A binder for this site on a toxin from Shewanella faces a mixed chemical problem. The target's helices present oily isoleucine and leucine side chains right beside charged and polar groups, so covering the former means also accommodating the latter.

Target sequence: MPHYDLNTVKALAISTLNIVMSRSSRRDRTNLGYEMIDVQACILGLSEDQFHKTYDYEPHPADSYKISYLLNGQEHPDDLYIKFYIGSNQQLILQVLSFHSDR

Starting nanobody (VHH): QVQLQESGGGLVQAGGSLRLTCALSERSLRGYFFGWFRQPPGKEREFVASLFWGADYTHYTDSVKGRFTISRDNAENTLYLQMNSLKTEDTAVYYCAAVKGSGDYSAESYDYWGQGTQVTVSS

Computed backbone of the complex, before any changes:
Amino acid sequence: MPHYDLNTVKALAISTLNIVMSRSSRRDRTNLGYEMIDVQACILGLSEDQFHKTYDYEPHPADSYKISYLLNGQEHPDDLYIKFYIGSNQQLILQVLSFHSDR
Amino acid sequence: QVQLQESGGGLVQAGGSLRLTCALSERSLRGYFFGWFRQPPGKEREFVASLFWGADYTHYTDSVKGRFTISRDNAENTLYLQMNSLKTEDTAVYYCAAVKGSGDYSAESYDYWGQGTQVTVSS
Repeated sequence: MPHYDLNTVKALAISTLNIVMSRSSRRDRTNLGYEMIDVQACILGLSEDQFHKTYDYEPHPADSYKISYLLNGQEHPDDLYIKFYIGSNQQLILQVLSFHSDR
Repeated sequence: QVQLQESGGGLVQAGGSLRLTCALSERSLRGYFFGWFRQPPGKEREFVASLFWGADYTHYTDSVKGRFTISRDNAENTLYLQMNSLKTEDTAVYYCAAVKGSGDYSAESYDYWGQGTQVTVSS
């Protein structure tokens, strides 16, 4: 079971201003060739059956998902691993966005 | 840059169905939210449903859940609103709208608008 309610997660993601990326997830986004609207699409497309694991971090647990995303103009989707939490300011903090097999 | 044109409005009996169509411009739609809004007689424009282009994300106002379905056709570059089990309170001018990056449920958030199509539901 995810720690964060997915409807709540998506309600935050309807604005890219509520999505904050860690340094490592910004690097991952750049390596993937993704814009913030692609990150937004990855989050808005989440379903519960893609849930992987909750990590019991302090002060905020994190949820991870294994997803598939087709970047505009590509023929094949990327298989991705995404990990995030909801911070104190009601922002989505994206810790990881990488290929399913981590680099 | 997104141009929108609604069609498919008309007169329908309560309990009936109607399908609204919104023709979209030939532009990159990546990152866009599309929404249907409606303005009942004598009332403010209100949110009906929204869809994010490029993900399986839709949202509905409570009064239309289970009766209305927002959808799209990439090949036809078209947004739809399927309206079933229509009620007299669904009578309104229906608008399609678009915005990039932020598609909250207020009309103020949307940048591009169609001209509207009248839907009238008779008892």

All structures and binding outcomes here are computational estimates, and none has been measured. Residues are numbered sequentially along each chain, not by an antibody scheme.

At the start, binder F33 in CDR1 and F52, A55 and Y57 in CDR2 gather around target L44. In CDR3, G101 and G103 form backbone hydrogen bonds with target T16 and I14, respectively. Each candidate makes replacements in the current lead, the best binder so far, beginning with this design.

How do R30K and Y57G together affect binding strength?

Result: Predicted binding strength drops sharply, and the starting design stays. Binder R30 forms salt bridges with target E35 and D38, while binder Y57 lies against target K10, I14 and L44. The candidate has no reliably modelled binding position. Lysine keeps the charge but lacks arginine's forked hydrogen-bonding tip, and glycine removes a whole ring, so either could be responsible.

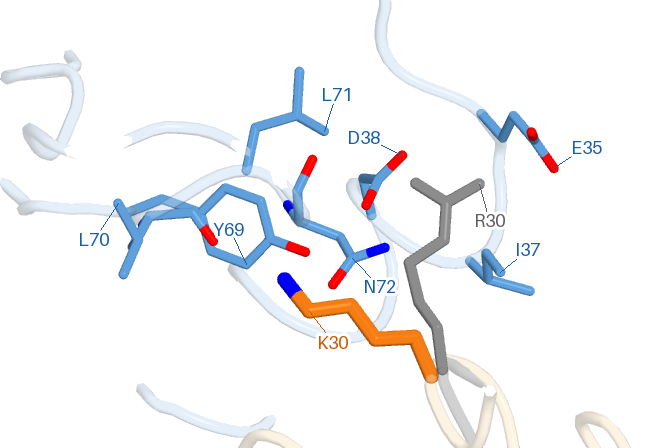
R30K laid onto the earlier design's pose, with the old side chain gray, the new one orange and target residues, including E35, I37, D38 and N72, blue. In every panel, a dashed line is a polar contact in that particular model; the discussion ignores those that don't recur across predictions.

Does combining G31Y with G101R hurt or help binding?

Result: It helps greatly in the prediction, and this candidate becomes the current lead. Where binder G31 only grazes the target, Y31 rests against target I37, D38 and N72 and hydrogen-bonds to D38. Binder R101 keeps the glycine's backbone bonds to target T16 and Q40 and adds contact with target I37. Meanwhile, binder R30 trades its salt bridges and its contact with target I37 for hydrogen bonds to target Y69 and the L70 backbone. Filling space around target I37 plausibly explains the gain, though neither replacement can be credited alone.

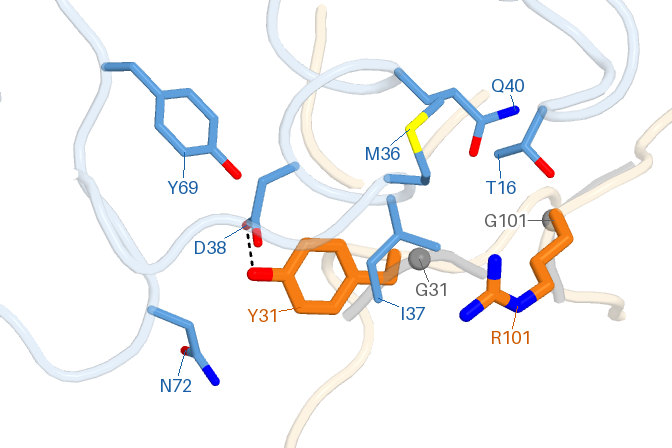
G31Y and G101R with target residues including T16, I37, D38, Q40 and N72.

Does a Y105V candidate bind at least as well as the current lead?

Result: No, it is predicted to fall far short. Binder Y105, in CDR3, leans on target I14, and with valine no convincing complex emerges. Valine is hydrophobic, but its short, branched side chain probably cannot fill the ring's place.

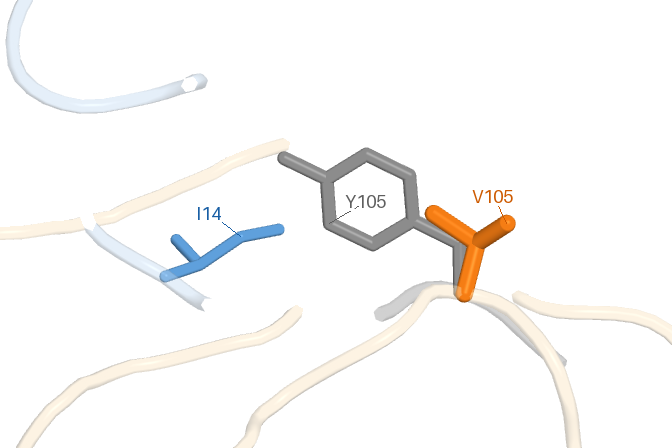
Y105V beside target I14.

What is the impact of F52Y with G103E?

Result: Modelled binding weakens greatly, and neither is kept. Binder F52 covers target A41 and L44, and binder G103 bonds to the backbone of target I14. The candidate's placement is uncertain. A hydroxyl may be unwelcome on that nonpolar patch, and glutamate may crowd or reshape the loop.

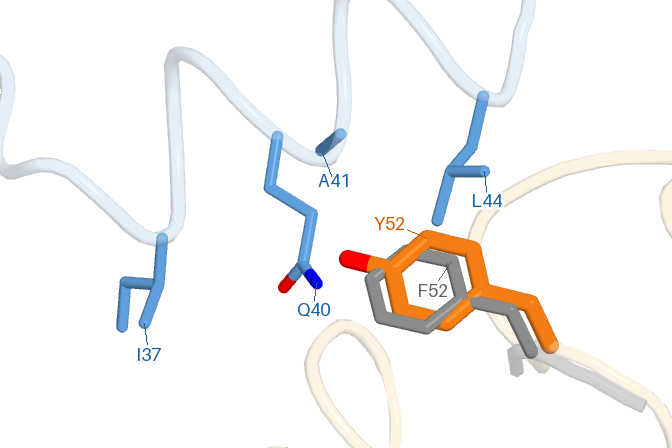
F52Y with target I37, Q40, A41 and L44.

Do S102I and Y105K together help or hurt?

Result: They are predicted to hurt badly and are dropped. Binder S102 only brushes target I14 and S15, while binder Y105 packs against that isoleucine. No dependable pose shows what the new side chains do. Exchanging the ring for a flexible, charged lysine could be costly, but a contribution from S102I cannot be excluded.

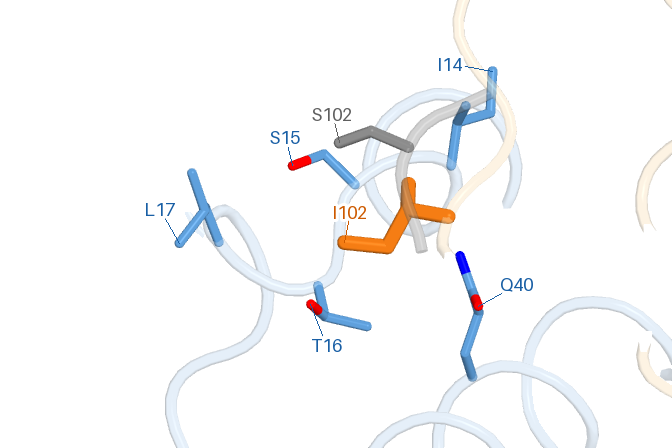
S102I with target I14, S15, T16, L17 and Q40.

Is a candidate with Y57I and S102H at least the equal of the current lead?

Result: No, its computed binding is far weaker, and it cannot be placed on the target with confidence. Isoleucine may be too small to span target K10, I14 and L44 as binder Y57 does. Histidine also adds bulk where binder S102 skims the surface, so the cause stays unresolved.

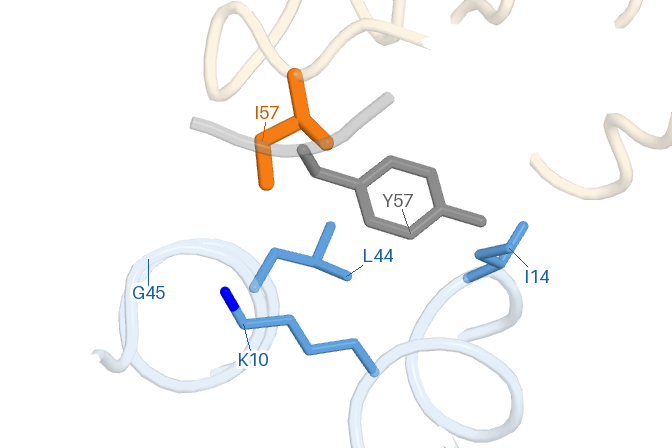
Y57I with target K10, I14, L44 and G45.

What happens to binding strength with A55V and R101T?

Result: It decreases steeply in the prediction, so the current lead stands. Binder V55 reaches target A41 and G45 as well as L44, which alanine already touches. Binder T101 still meets target I37 and Q40 but loses the backbone bond to target T16. That loss, or crowding by valine, may be the cause. Touching more residues does not guarantee a better fit.

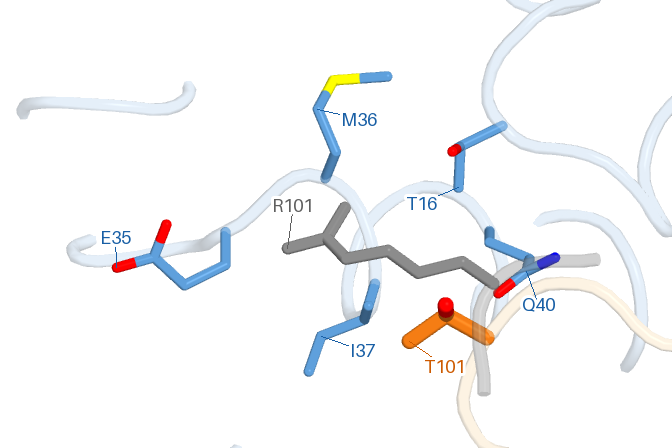
R101T with target T16, E35, M36, I37 and Q40.

Does F33L hurt or help?

Result: It hurts predicted binding severely and is set aside. Binder F33 sits against target I14, Q40 and L44, whereas the leucine candidate finds no well-defined pose. Both side chains are nonpolar, which suggests that the ring's size and flat shape matter here.

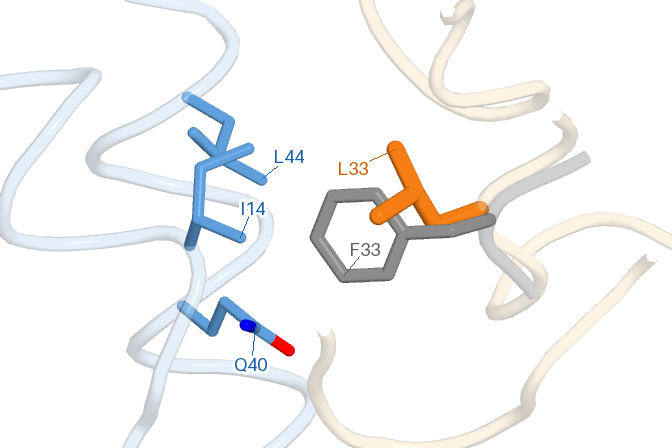
F33L with target I14, Q40 and L44.

With the current lead as the bar, does Y105Q clear it?

Result: No, it is expected to fall short. Binder Y105 contacts target I14, but Q105 makes no lasting contact with the target. A flexible polar amide is probably a poor substitute for an aromatic face next to isoleucine.

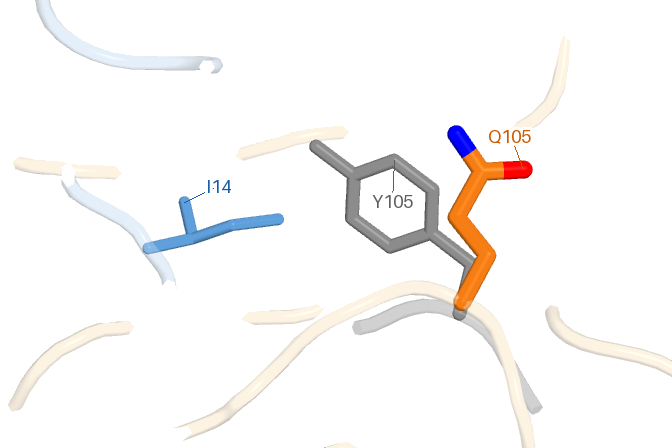
Y105Q beside target I14.

How does S102N change binding strength?

Result: Predicted binding strength increases, and S102N joins the current lead. Serine makes only glancing contact with target I14 and S15, whereas asparagine settles against S15. Neighbouring binder R101 also gains packing against target T16. The somewhat longer polar side chain may seat CDR3 more snugly along this polar stretch.

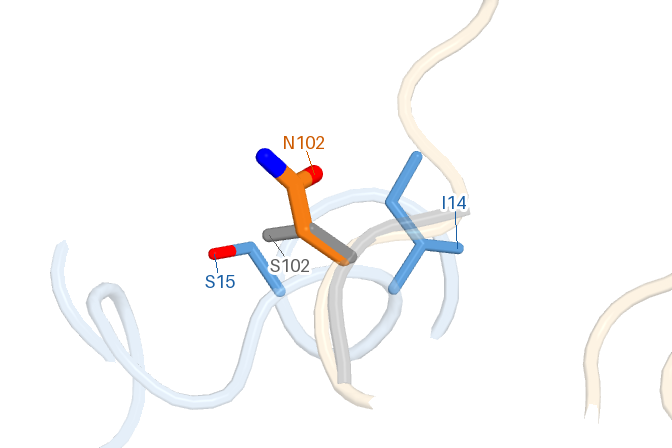
S102N with target I14 and S15.

Is pairing F34V with Y57W helpful or harmful?

Result: It helps computed binding, and both replacements are carried forward. Binder W57 touches target K10, I14 and L44, just as tyrosine does, and its larger ring system may cover them more fully. Binder position 34, in CDR1, has no persistent target contact before or after, but could act through the nanobody's own structure. The contacts do not settle which replacement matters.

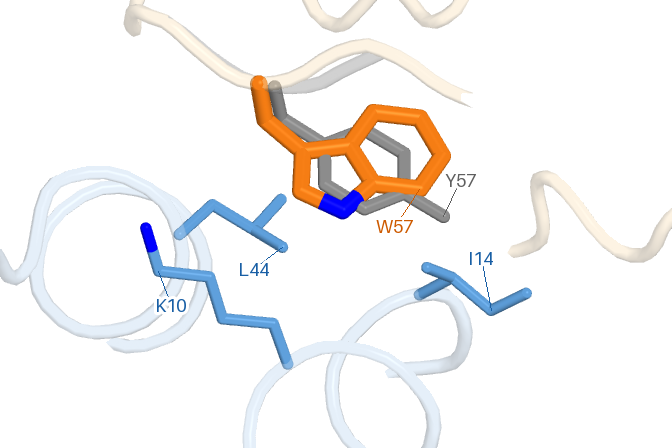
Y57W with target K10, I14 and L44.

Does Y31L give a binder at least as good as the current lead?

Result: No, its predicted binding is weaker. Binder L31 still touches target I37 but gives up tyrosine's packing and hydrogen bond with target D38. Binder R30 regains a salt bridge to that aspartate while losing its bond to the backbone of target L70. Tyrosine seems to suit this boundary because it offers both a nonpolar surface and a polar tip.

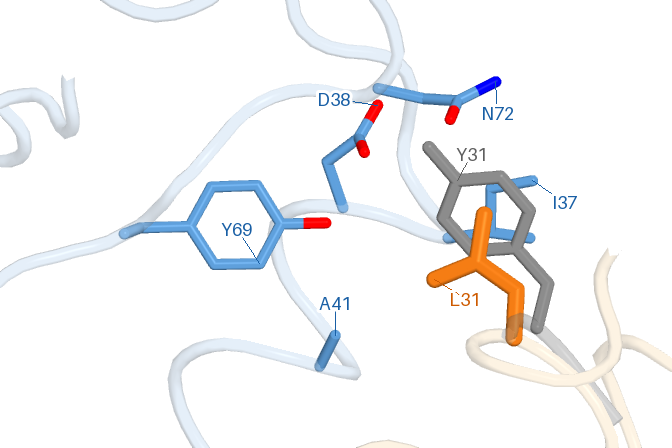
Y31L with target I37, D38, A41, Y69 and N72.

What effect do F33Y and R101S have together?

Result: Expected binding strength falls a long way, and both are discarded. The candidate yields no trustworthy pose. Tyrosine adds a hydroxyl where binder F33 meets target I14, Q40 and L44. Serine could in principle keep the backbone bonds of binder R101, but probably not its packing on target T16 and I37. Either change could account for the loss.

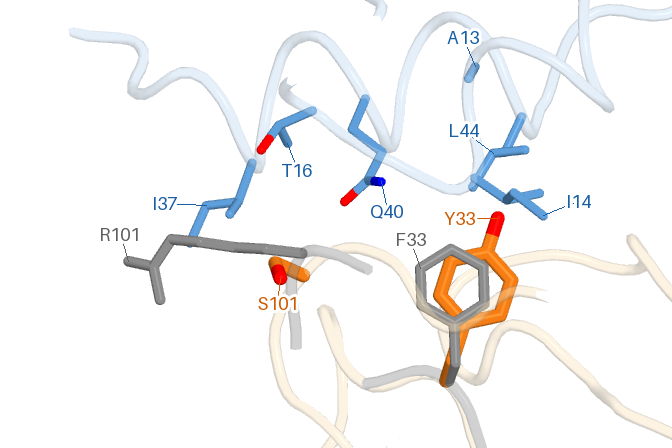
F33Y and R101S laid onto the earlier design's pose, with target residues including I14, T16, I37, Q40 and L44.

Does F52Q combined with G103M help or hurt?

Result: The pair hurts greatly in the prediction, leaves the binding position unresolved and is not kept. Glutamine puts a polar group in place of the binder ring that covers target A41 and L44. Methionine may restrict the backbone shape that lets binder G103 bond to target I14, though its separate effect is unknown.

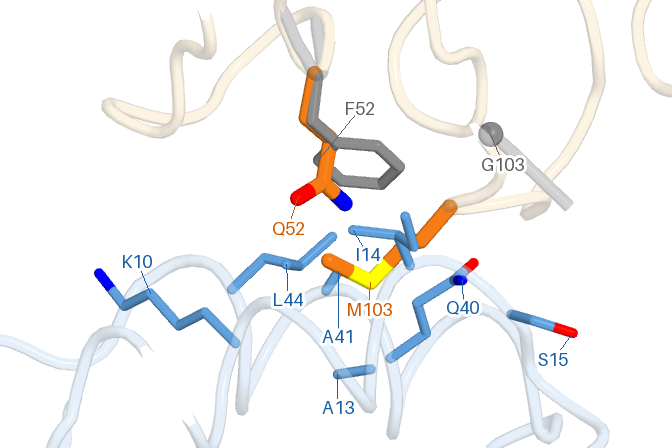
F52Q and G103M laid onto the earlier design's pose, with target residues including I14, A41 and L44.

Does a Y105F candidate meet the standard of the current lead?

Result: Yes, it roughly matches it in predicted binding, though the current lead keeps tyrosine. Binder F105 rests on target I14 as Y105 does. Together with the valine and glutamine results, this suggests that the ring matters and the hydroxyl is dispensable.

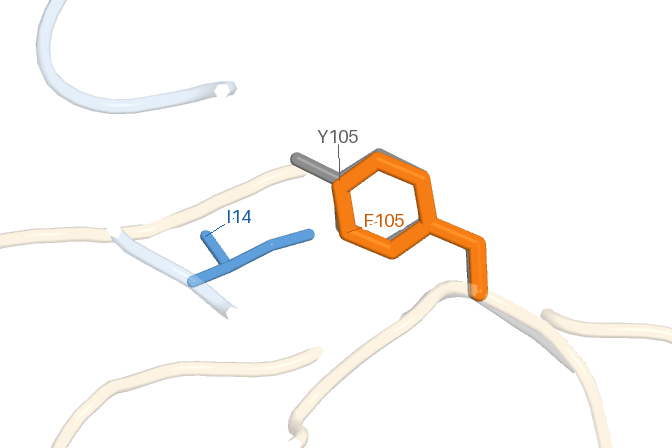
Y105F beside target I14.

What does F52Y alone do to binding strength?

Result: Modelled binding strength decreases sharply, and F52 stays. Phenylalanine lies on target A41 and L44, but the tyrosine candidate has no credible docked arrangement. The added hydroxyl alone is enough for the predicted loss, perhaps because it lacks room or is buried without a partner.

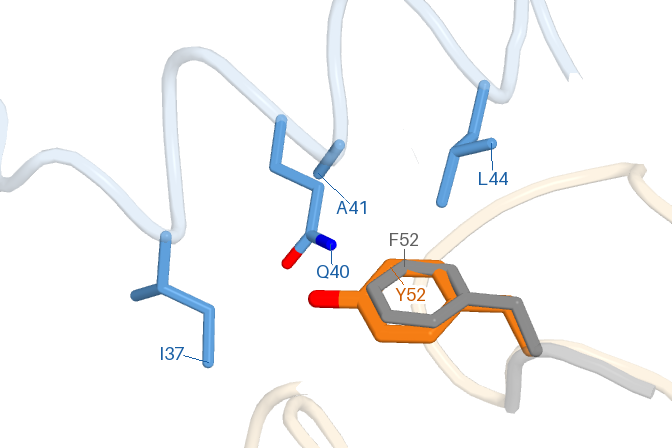
F52Y with target I37, Q40, A41 and L44.

Do F52I and G103E together hurt or help?

Result: They hurt heavily in the computation and are left behind. The candidate cannot be positioned reliably. Isoleucine may fail to reproduce the flat contact of binder F52 with target A41 and L44, while glutamate may disturb the backbone bond to target I14. The two effects cannot be separated.

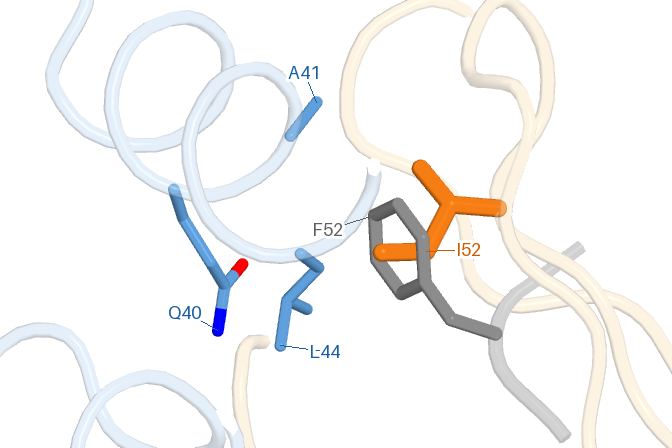
F52I with target Q40, A41 and L44.

Is an F52W candidate at least as good as the current lead?

Result: No, it is predicted to be far worse. Binder F52 fits against target A41 and L44, while tryptophan gives no clear pose. Being aromatic is evidently not sufficient, and the double ring is probably too large for the space.

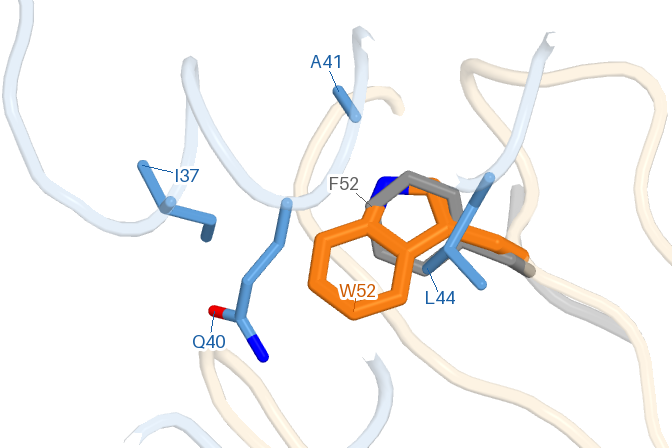
F52W with target I37, Q40, A41 and L44.

The best design overall carries G31Y, F34V, Y57W, G101R and S102N. Its interface is modelled with confidence, and its predicted binding is far better than the starting design's.

Final sequence: QVQLQESGGGLVQAGGSLRLTCALSERSLRYYFVGWFRQPPGKEREFVASLFWGADWTHYTDSVKGRFTISRDNAENTLYLQMNSLKTEDTAVYYCAAVKRNGDYSAESYDYWGQGTQVTVSS

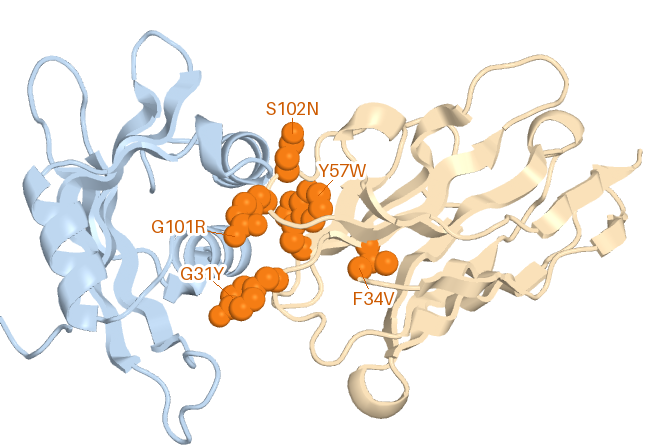
The whole final complex, with the target pale blue, the binder pale orange and the side chains that differ from the start as orange spheres.

The predictions favor aromatic cover over the target's I14, A41 and L44. Binder positions 33 and 52 do best with phenylalanine, position 105 accepts tyrosine or phenylalanine, and position 57 does well with tryptophan, tested only alongside F34V. Around target I37 and D38, they favor binder Y31, which both packs and hydrogen-bonds, together with R101, while binder R30 reaches target Y69 and L70. Along target I14 to T16, they favor asparagine at binder position 102 and intact backbone bonds from positions 101 and 103.

Keeping binder A55 and G103 small is prudent, although their replacements appear only in paired changes. The clearest things to avoid in the binder, by these predictions, are removing the ring at position 31, 33 or 105 and adding a hydroxyl or extra bulk at position 52.